# Fitting a minibinder to a strand edge of ATPase P

An exposed β-strand offers a binder backbone hydrogen bonds, but using them means displacing water and fitting side chains against whatever lies alongside. On bacterial ATPase P, that meant leucines and alanines bordered by positively charged arginines. No binding was measured for this account; every structure and effect is a prediction.

Target sequence: MICIDIPGREELRIDRLALDFNGTIAADGVLAEGVAERIALLSDLVDVIVLTADTYGSASAACEGLPLRLLTFPSDSAGLSKEEIVRSLGGGVCCVGNGYNDIGMFDLAALRIAVLGEEGTCAALLGHADVLVPGPCEALDLLLRPSRLRATLRA

Starting minibinder: MDEIVVDEGNFRVEYRRFEDDRYFEIEYYNSKGEKRILRVVFSSDDSLERAKDIVRIIADKLVAEFS

Backbone model:
């Protein structure tokens, strides 16, 4: 669990990290450089969950051996599936995503981080986000570096 | 210390530094008239002028989506 005291806000408690795969932590089925290392570090602090349709098995291959849970769902119901998964997780969830189908899970999250992905970022999602970062490593670094997160969220 | 980068009717952007990072706050009003804040974070390795250009594009997209 990650706990952050933020002046002017209630303490932020993160038990779980929900990561969208394609367009967020990966491009063309390949994890962005530095993501695997950061997931390994974060797994000592929170439960790391990767959410994907994984139609071609590329997420399974990319995440093999990493300390995470890979949860899959049908591609034609991605938004509803992500929302239901996050609702079932319990505790404080940090969600990281980039797409329209991430809005439902963002609305349930304790912390909502949108990523400027190579595939782009949905403008509608930005209205549901707390923070926008230029890449997935920057998103994970916010959780690994409490002073950065505190500075980002300070009123 | 905050610097006002953009102040337009439908949104306002403020800039601040913390350590090696550049923080922008985009304040805007959604379709229900509720004030929202999106925080955008870049490293100091990014050019400030490039970061400002990107943030302006993001703010314009937020307004177009929600106004």
């Amino acid at each position: 669990m990650i706990c952050i005291d933020i002046p002017g806000r209630e303490e932020l408690r993160i038990d779980r990290l929900a990561l969208d795969f394609n367009g967020t932590i990966a491009a063309d089925g390949v994890l962005a450089e530095g993501v695997a290392e950061r997931i390994a570090l974060l797994s000592d602090l929170v439960d790391v969950i990767v959410l994907t349709a994984d139609t071609y098995g590329s997420a399974s291959a990319a995440c093999e051996g990493l300390p995470l849970r890979l949860l899959t769902f049908p591609s034609d119901s991605a938004g509803l599936s992500k929302e239901e998964i996050v609702r079932s997780l319990g505790g404080g969830v940090c969600c990281v995503g980039n797409g329209y189908n991430d809005i439902g899970m963002f609305d349930l999250a304790a912390l909502r981080i949108a990523v400027l992905g190579e595939e782009g970022t949905c403008a509608a999602l930005l209205g549901h986000a707390d923070v926008l970062v230029p890449g997935p490593c920057e998103a994970l670094d916010l959780l690994l570096r409490p002073s950065r997160l505190r500075a980002t969220l300070r009123a | 210390m905050d610097e006002i980068v953009v102040d337009e009717g439908n949104f306002r952007v403020e800039y601040r530094r913390f350590e090696d990072d550049r923080y922008f706050e985009i304040e805007y009003y959604n379709s229900k008239g509720e004030k929202r804040i999106l925080r955008v974070v870049f490293s100091s390795d990014d050019s400030l002028e490039r970061a400002k250009d990107i943030v302006r594009i993001i703010a314009d997209k937020l307004v177009a989506e929600f106004s």

The binder's fourth strand paired with the target through backbone hydrogen bonds, R39 to target D130 and L132, and V41 to target L132. Its helix lay on one side of this pairing, its second and third strands on the other. Each round mutated the current lead, initially the starting design.

## 1. E19->M and R39->N

Loop residue E19 formed a salt bridge with target R145. R39, besides pairing strands, contacted target T152 and L153 and sat near the like-charged target R9. Binding was evaluated for the pair, which was predicted neither to help nor to hurt, so the lead stayed. M19 found no lasting partner, but N39 kept the strand pairing, which needs only backbone atoms.

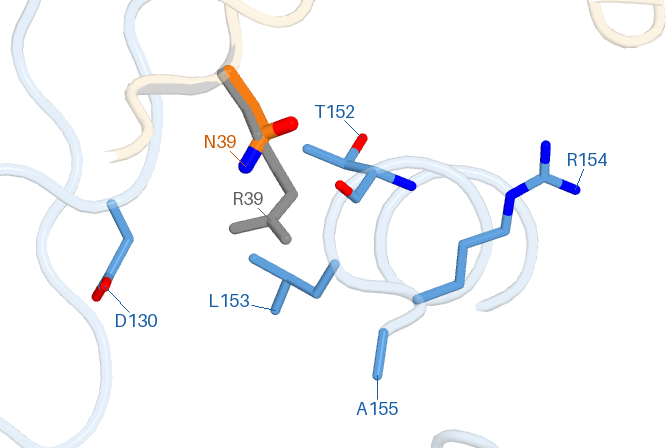
R39->N near target D130, T152 and L153, with the old side chain gray, the new one orange and target residues blue. Throughout, dashed lines are the polar contacts of just the one model drawn; the text goes by what most predictions agree on, which may be fewer bonds.

## 2. L38->Y and V40->F

On the fourth strand, L38 nestled among target L126, A129, V131 and L132, and V40 rested on target L132. The mutant was classed as strongly affinity-reducing in the prediction. No reliable bound arrangement emerged, perhaps because two aromatic rings crowded the paired strands.

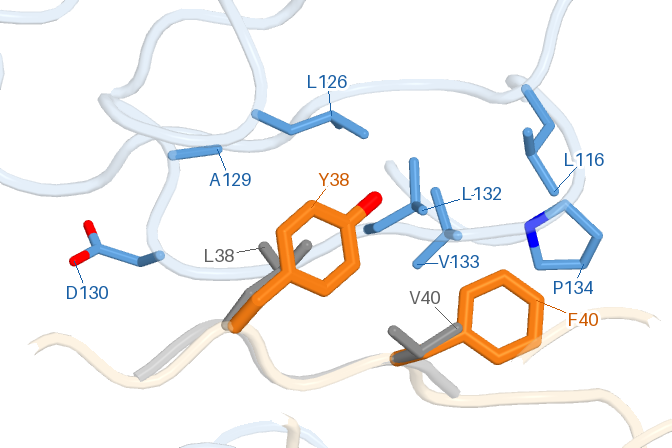
L38->Y and V40->F overlaid on the lead's pose, near target L126, A129 and L132.

## 3. L38->Q and L62->M

L38 and the helix residue L62 both touched target L126. With both replaced, binding was expected to decrease. The variant's placement was uncertain, but burying a polar amide in a nonpolar patch would plausibly be costly.

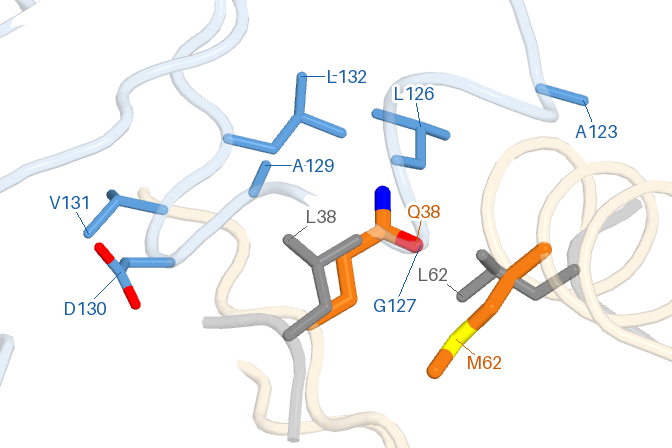
L38->Q and L62->M overlaid on the lead's pose, near target L126 and L132.

## 4. F18->E and V40->E

F18, on the second strand, lay against target A151, and V40 against target L132. Carrying both glutamates, the binder was predicted to be severely impaired. It had no dependable binding geometry; a charge pressed against leucine was one likely burden.

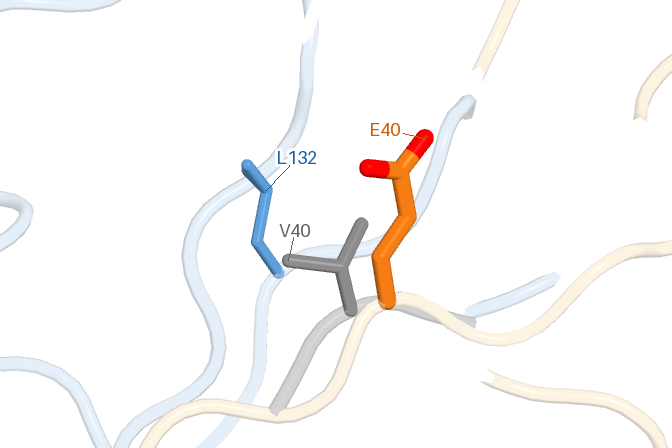
V40->E overlaid on the lead's pose, beside target L132.

## 5. L38->S and E65->Q

L38 filled the patch around target L126, while the helix residue E65 touched target A123 and A124. These mutations hurt predicted binding greatly. The complex could not be modelled with confidence; small, polar serine may have left the patch unfilled.

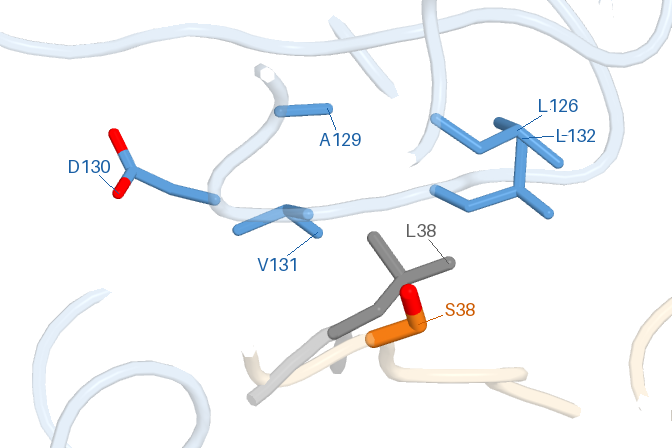
L38->S overlaid on the lead's pose, near target L126, A129 and V131.

## 6. Y28->H, K61->R and F66->W

Y28, on the third strand, grazed target L126 and G127. In the helix, K61 had no regular partner and F66 touched target A124 and G127. The computed classification was affinity-neutral, leaving the lead unchanged. W66 still met target G127, while H28 and R61 made no lasting contact, suggesting a fairly tolerant rim.

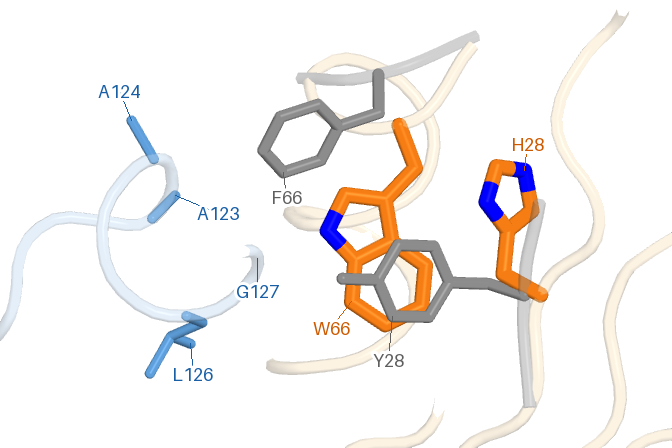
F66->W and Y28->H near target A124, L126 and G127.

## 7. R16->F, Y28->S and L38->W

R16, on the second strand, hydrogen-bonded to the backbone of target A151. Y28 skimmed the patch around target L126 that L38 occupied. Binding was expected to fall sharply, and no convincing complex formed. Phenylalanine cannot replace that hydrogen bond, and tryptophan may have been too bulky.

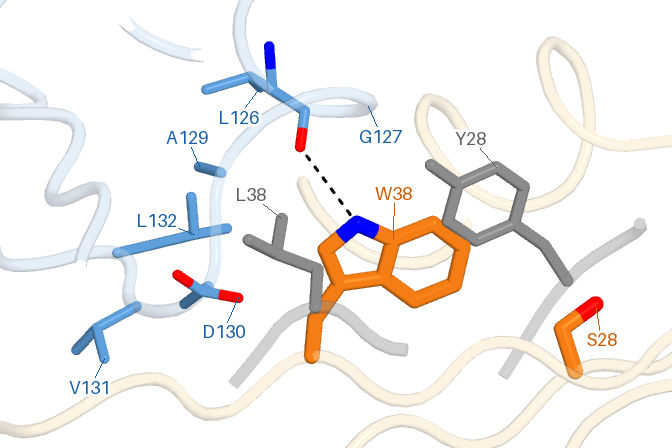
L38->W and Y28->S near target L126, G127 and L132.

## 8. L38->R and F42->L

L38 and F42 made nonpolar contacts at either end of the pairing, F42 with target P134. The variant was impaired in predicted binding. Its position was unresolved, though arginine's charge seemed a poor match for leucine's surroundings.

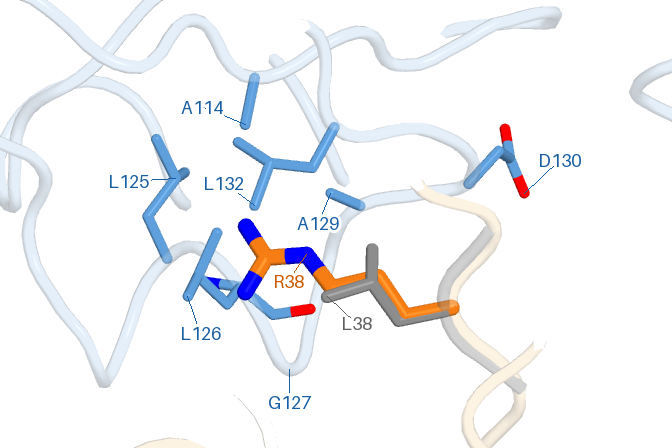
L38->R overlaid on the lead's pose, near target L126, A129 and L132.

## 9. E19->Q, Y28->E and F66->Y

E19 paired with target R145, while Y28 and F66 bordered target G127. Together, the mutations were predicted to hurt binding badly. With no trustworthy structure, the cause was unclear. Losing the salt bridge had been tolerated in round 1, so a new charge at position 28 was one suspect.

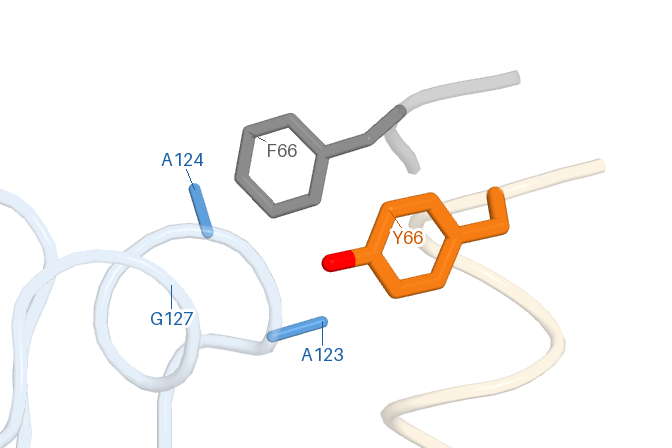
F66->Y near target A123, A124 and G127.

## 10. Y23->I and E65->Q

Y23, on the third strand, hydrogen-bonded to the backbone of target R148 and leaned on target A151 and T152. E65 touched target A123 and A124. The mutant ranked as strongly affinity-enhancing in the prediction and became the current lead.

I23 kept the nonpolar contacts, and Q65 hydrogen-bonded to the backbone of target A123. R16 and R39 gained hydrogen bonds to the backbones of target T152 and L153, respectively, while F66 left target G127. The smaller isoleucine may have let the sheet settle closer, although neither mutation was tested alone. The presence of Q65 here also pointed to S38 as the problem in round 5.

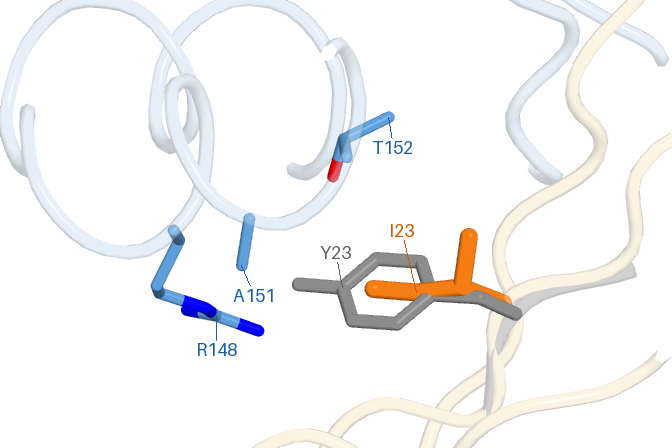
Y23->I near target R148, A151 and T152.

## 11. F18->L and L38->H

In this lead, F18 touched target S147, R148 and A151, and L38 touched target L126, A129 and V131. Binding was expected to drop steeply. No credible pose appeared; histidine's polar ring probably suited the patch poorly.

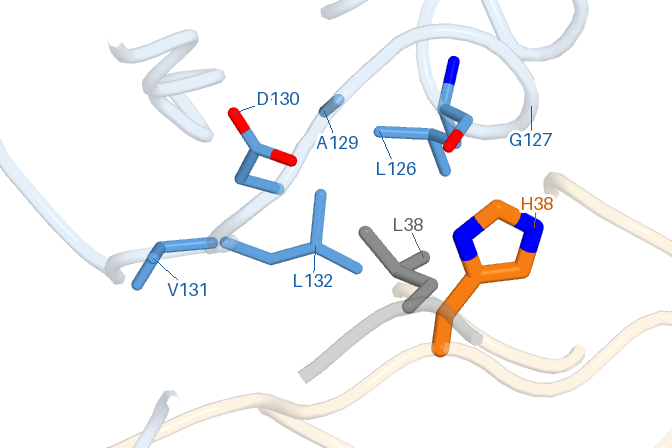
L38->H near target L126, A129 and V131.

## 12. Y28->L and V40->L

Y28 now hydrogen-bonded to the backbone of target G127, and V40 still met target L132. Carrying both leucines, the binder was greatly impaired in modelled binding. L28 lost the hydrogen bond. L40 reached target L132, but I58 no longer did, and L38 lost target L126. Even a slightly larger side chain may have disturbed the surrounding packing.

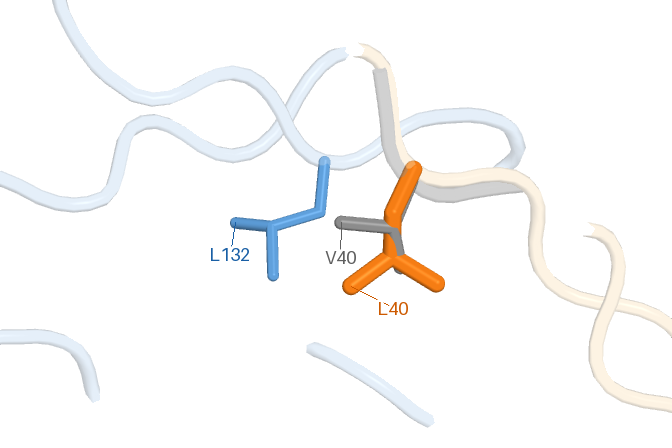
V40->L beside target L132.

## 13. F18->E and I58->V

F18 lay along target S147, R148 and A151, and the helix residue I58 touched target L132. The pair helped predicted binding and became the current lead. E18 kept target A151 and formed a salt bridge with target R154, D20 gained another with target R145, and V58 retained target L132. Acidic groups plausibly suited this arginine-rich flank, which implicated E40 in round 4.

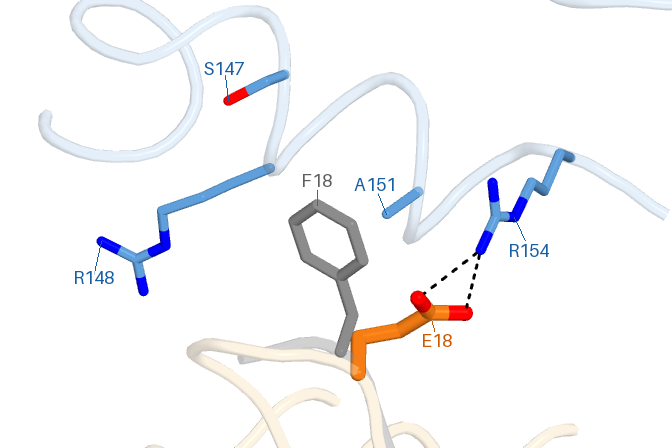
F18->E near target S147, R148, A151 and R154.

## 14. V55->A and F66->Y

Neither helix residue had a persistent target contact in this lead. The mutant was classed as neutral in predicted affinity and was not kept. A55 stayed clear of the target and Y66 only brushed target G127, so little changed at the interface.

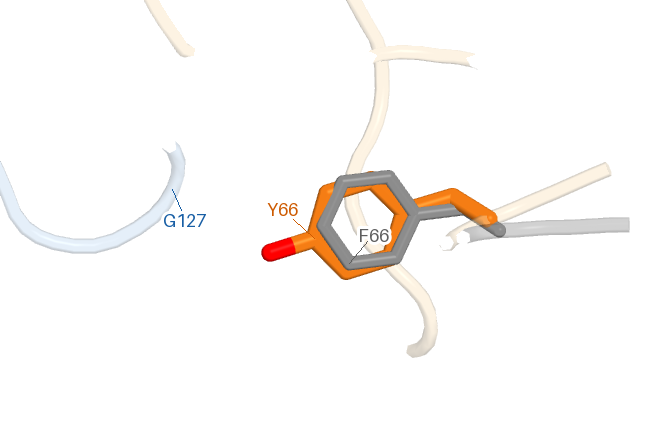
F66->Y beside target G127.

## 15. I23->V, E25->D and L62->N

I23 rested on target T152, its strand neighbor E25 grazed target T152 and R154, and L62 met target L126. Binding was expected to decrease greatly. The shortened V23 and D25 lost contact, and hydrogen bonds from R16 to target T152 and Y28 to target G127 disappeared. N62 still touched target L126, but with a polar group. Lost reach and a poorer nonpolar match may both have contributed.

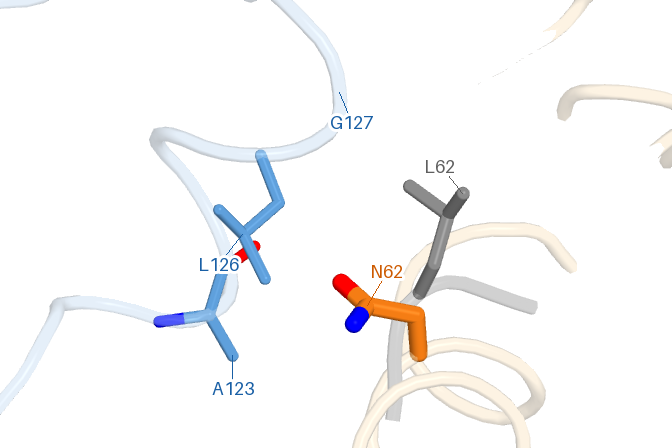
L62->N near target A123, L126 and G127.

## 16. E18->L and I23->L

E18 touched target A151 and paired with target R154, while I23 touched target T152. With two leucines, predicted binding was essentially unchanged, and the lead stayed. Both nonpolar contacts survived, but the E18 and D20 salt bridges and R16's hydrogen bonds vanished. The contacts did not explain the tie, which cautioned against treating those polar bonds as essential.

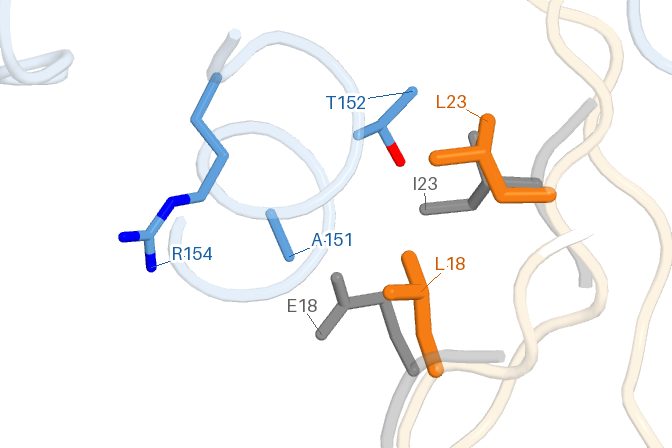
E18->L and I23->L near target A151, T152 and R154.

## 17. D21->L, D60->A and F66->Y

D21, on the third strand, formed a salt bridge with target R148; D60 and F66, in the helix, had no stable partners. The trio helped predicted binding and became the current lead. L21 lay against target R148, E19 gained a hydrogen bond to target S147, and D20 lost its salt bridge. A60 stayed clear and Y66 skimmed target G127. Arginine's hydrocarbon stem can support a leucine, making L21 a plausible but unisolated contributor.

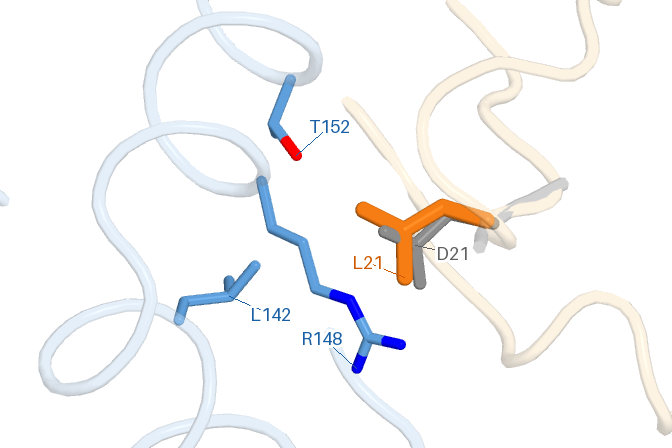
D21->L near target L142, R148 and T152.

## 18. L38->Y and F42->N

L38 still touched target L126, A129 and V131, and F42 covered target P134. The prediction classed the mutant as strongly affinity-reducing. No reliable complex emerged, possibly because nonpolar packing was disturbed at both ends of the pairing.

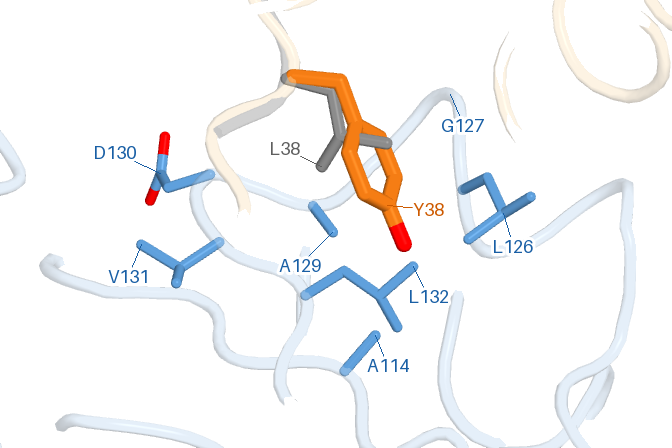
L38->Y overlaid on the lead's pose, near target L126, A129 and V131.

## The resulting design

The best design came from round 17 and carried F18->E, D21->L, Y23->I, I58->V, D60->A, E65->Q and F66->Y. Its interface was modelled confidently, and it was predicted to bind far better than the start.

Final minibinder: MDEIVVDEGNFRVEYRREEDLRIFEIEYYNSKGEKRILRVVFSSDDSLERAKDIVRIVAAKLVAQYS

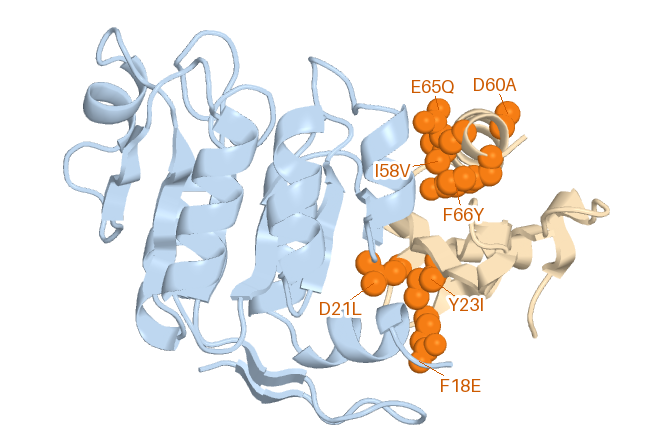
The final complex, with the target pale blue, the binder pale orange and side chains differing from the start as orange spheres.

## What the target wants

The predictions favored backbone pairing from binder positions 39 and 41 to target D130 and L132, surrounded by closely fitted nonpolar side chains: L38 and L62 on target L126, V40 and V58 on target L132, and F42 on target P134. Every variant altering position 38, 40, 42 or 62 fared worse, although each carried other mutations too.

On the arginine-rich flank, the predictions favored isoleucine or leucine at binder position 23 against target T152, leucine at 21 along target R148, and glutamate or leucine at 18 over target A151. Hydrogen bonds to target backbone from R16, Y28, R39 and Q65 accompanied the improvements, while individual salt bridges appeared dispensable. The changes to avoid were added bulk, polarity or charge at positions 38 and 40, and probably shortened or polar side chains where positions 23 and 62 met the target.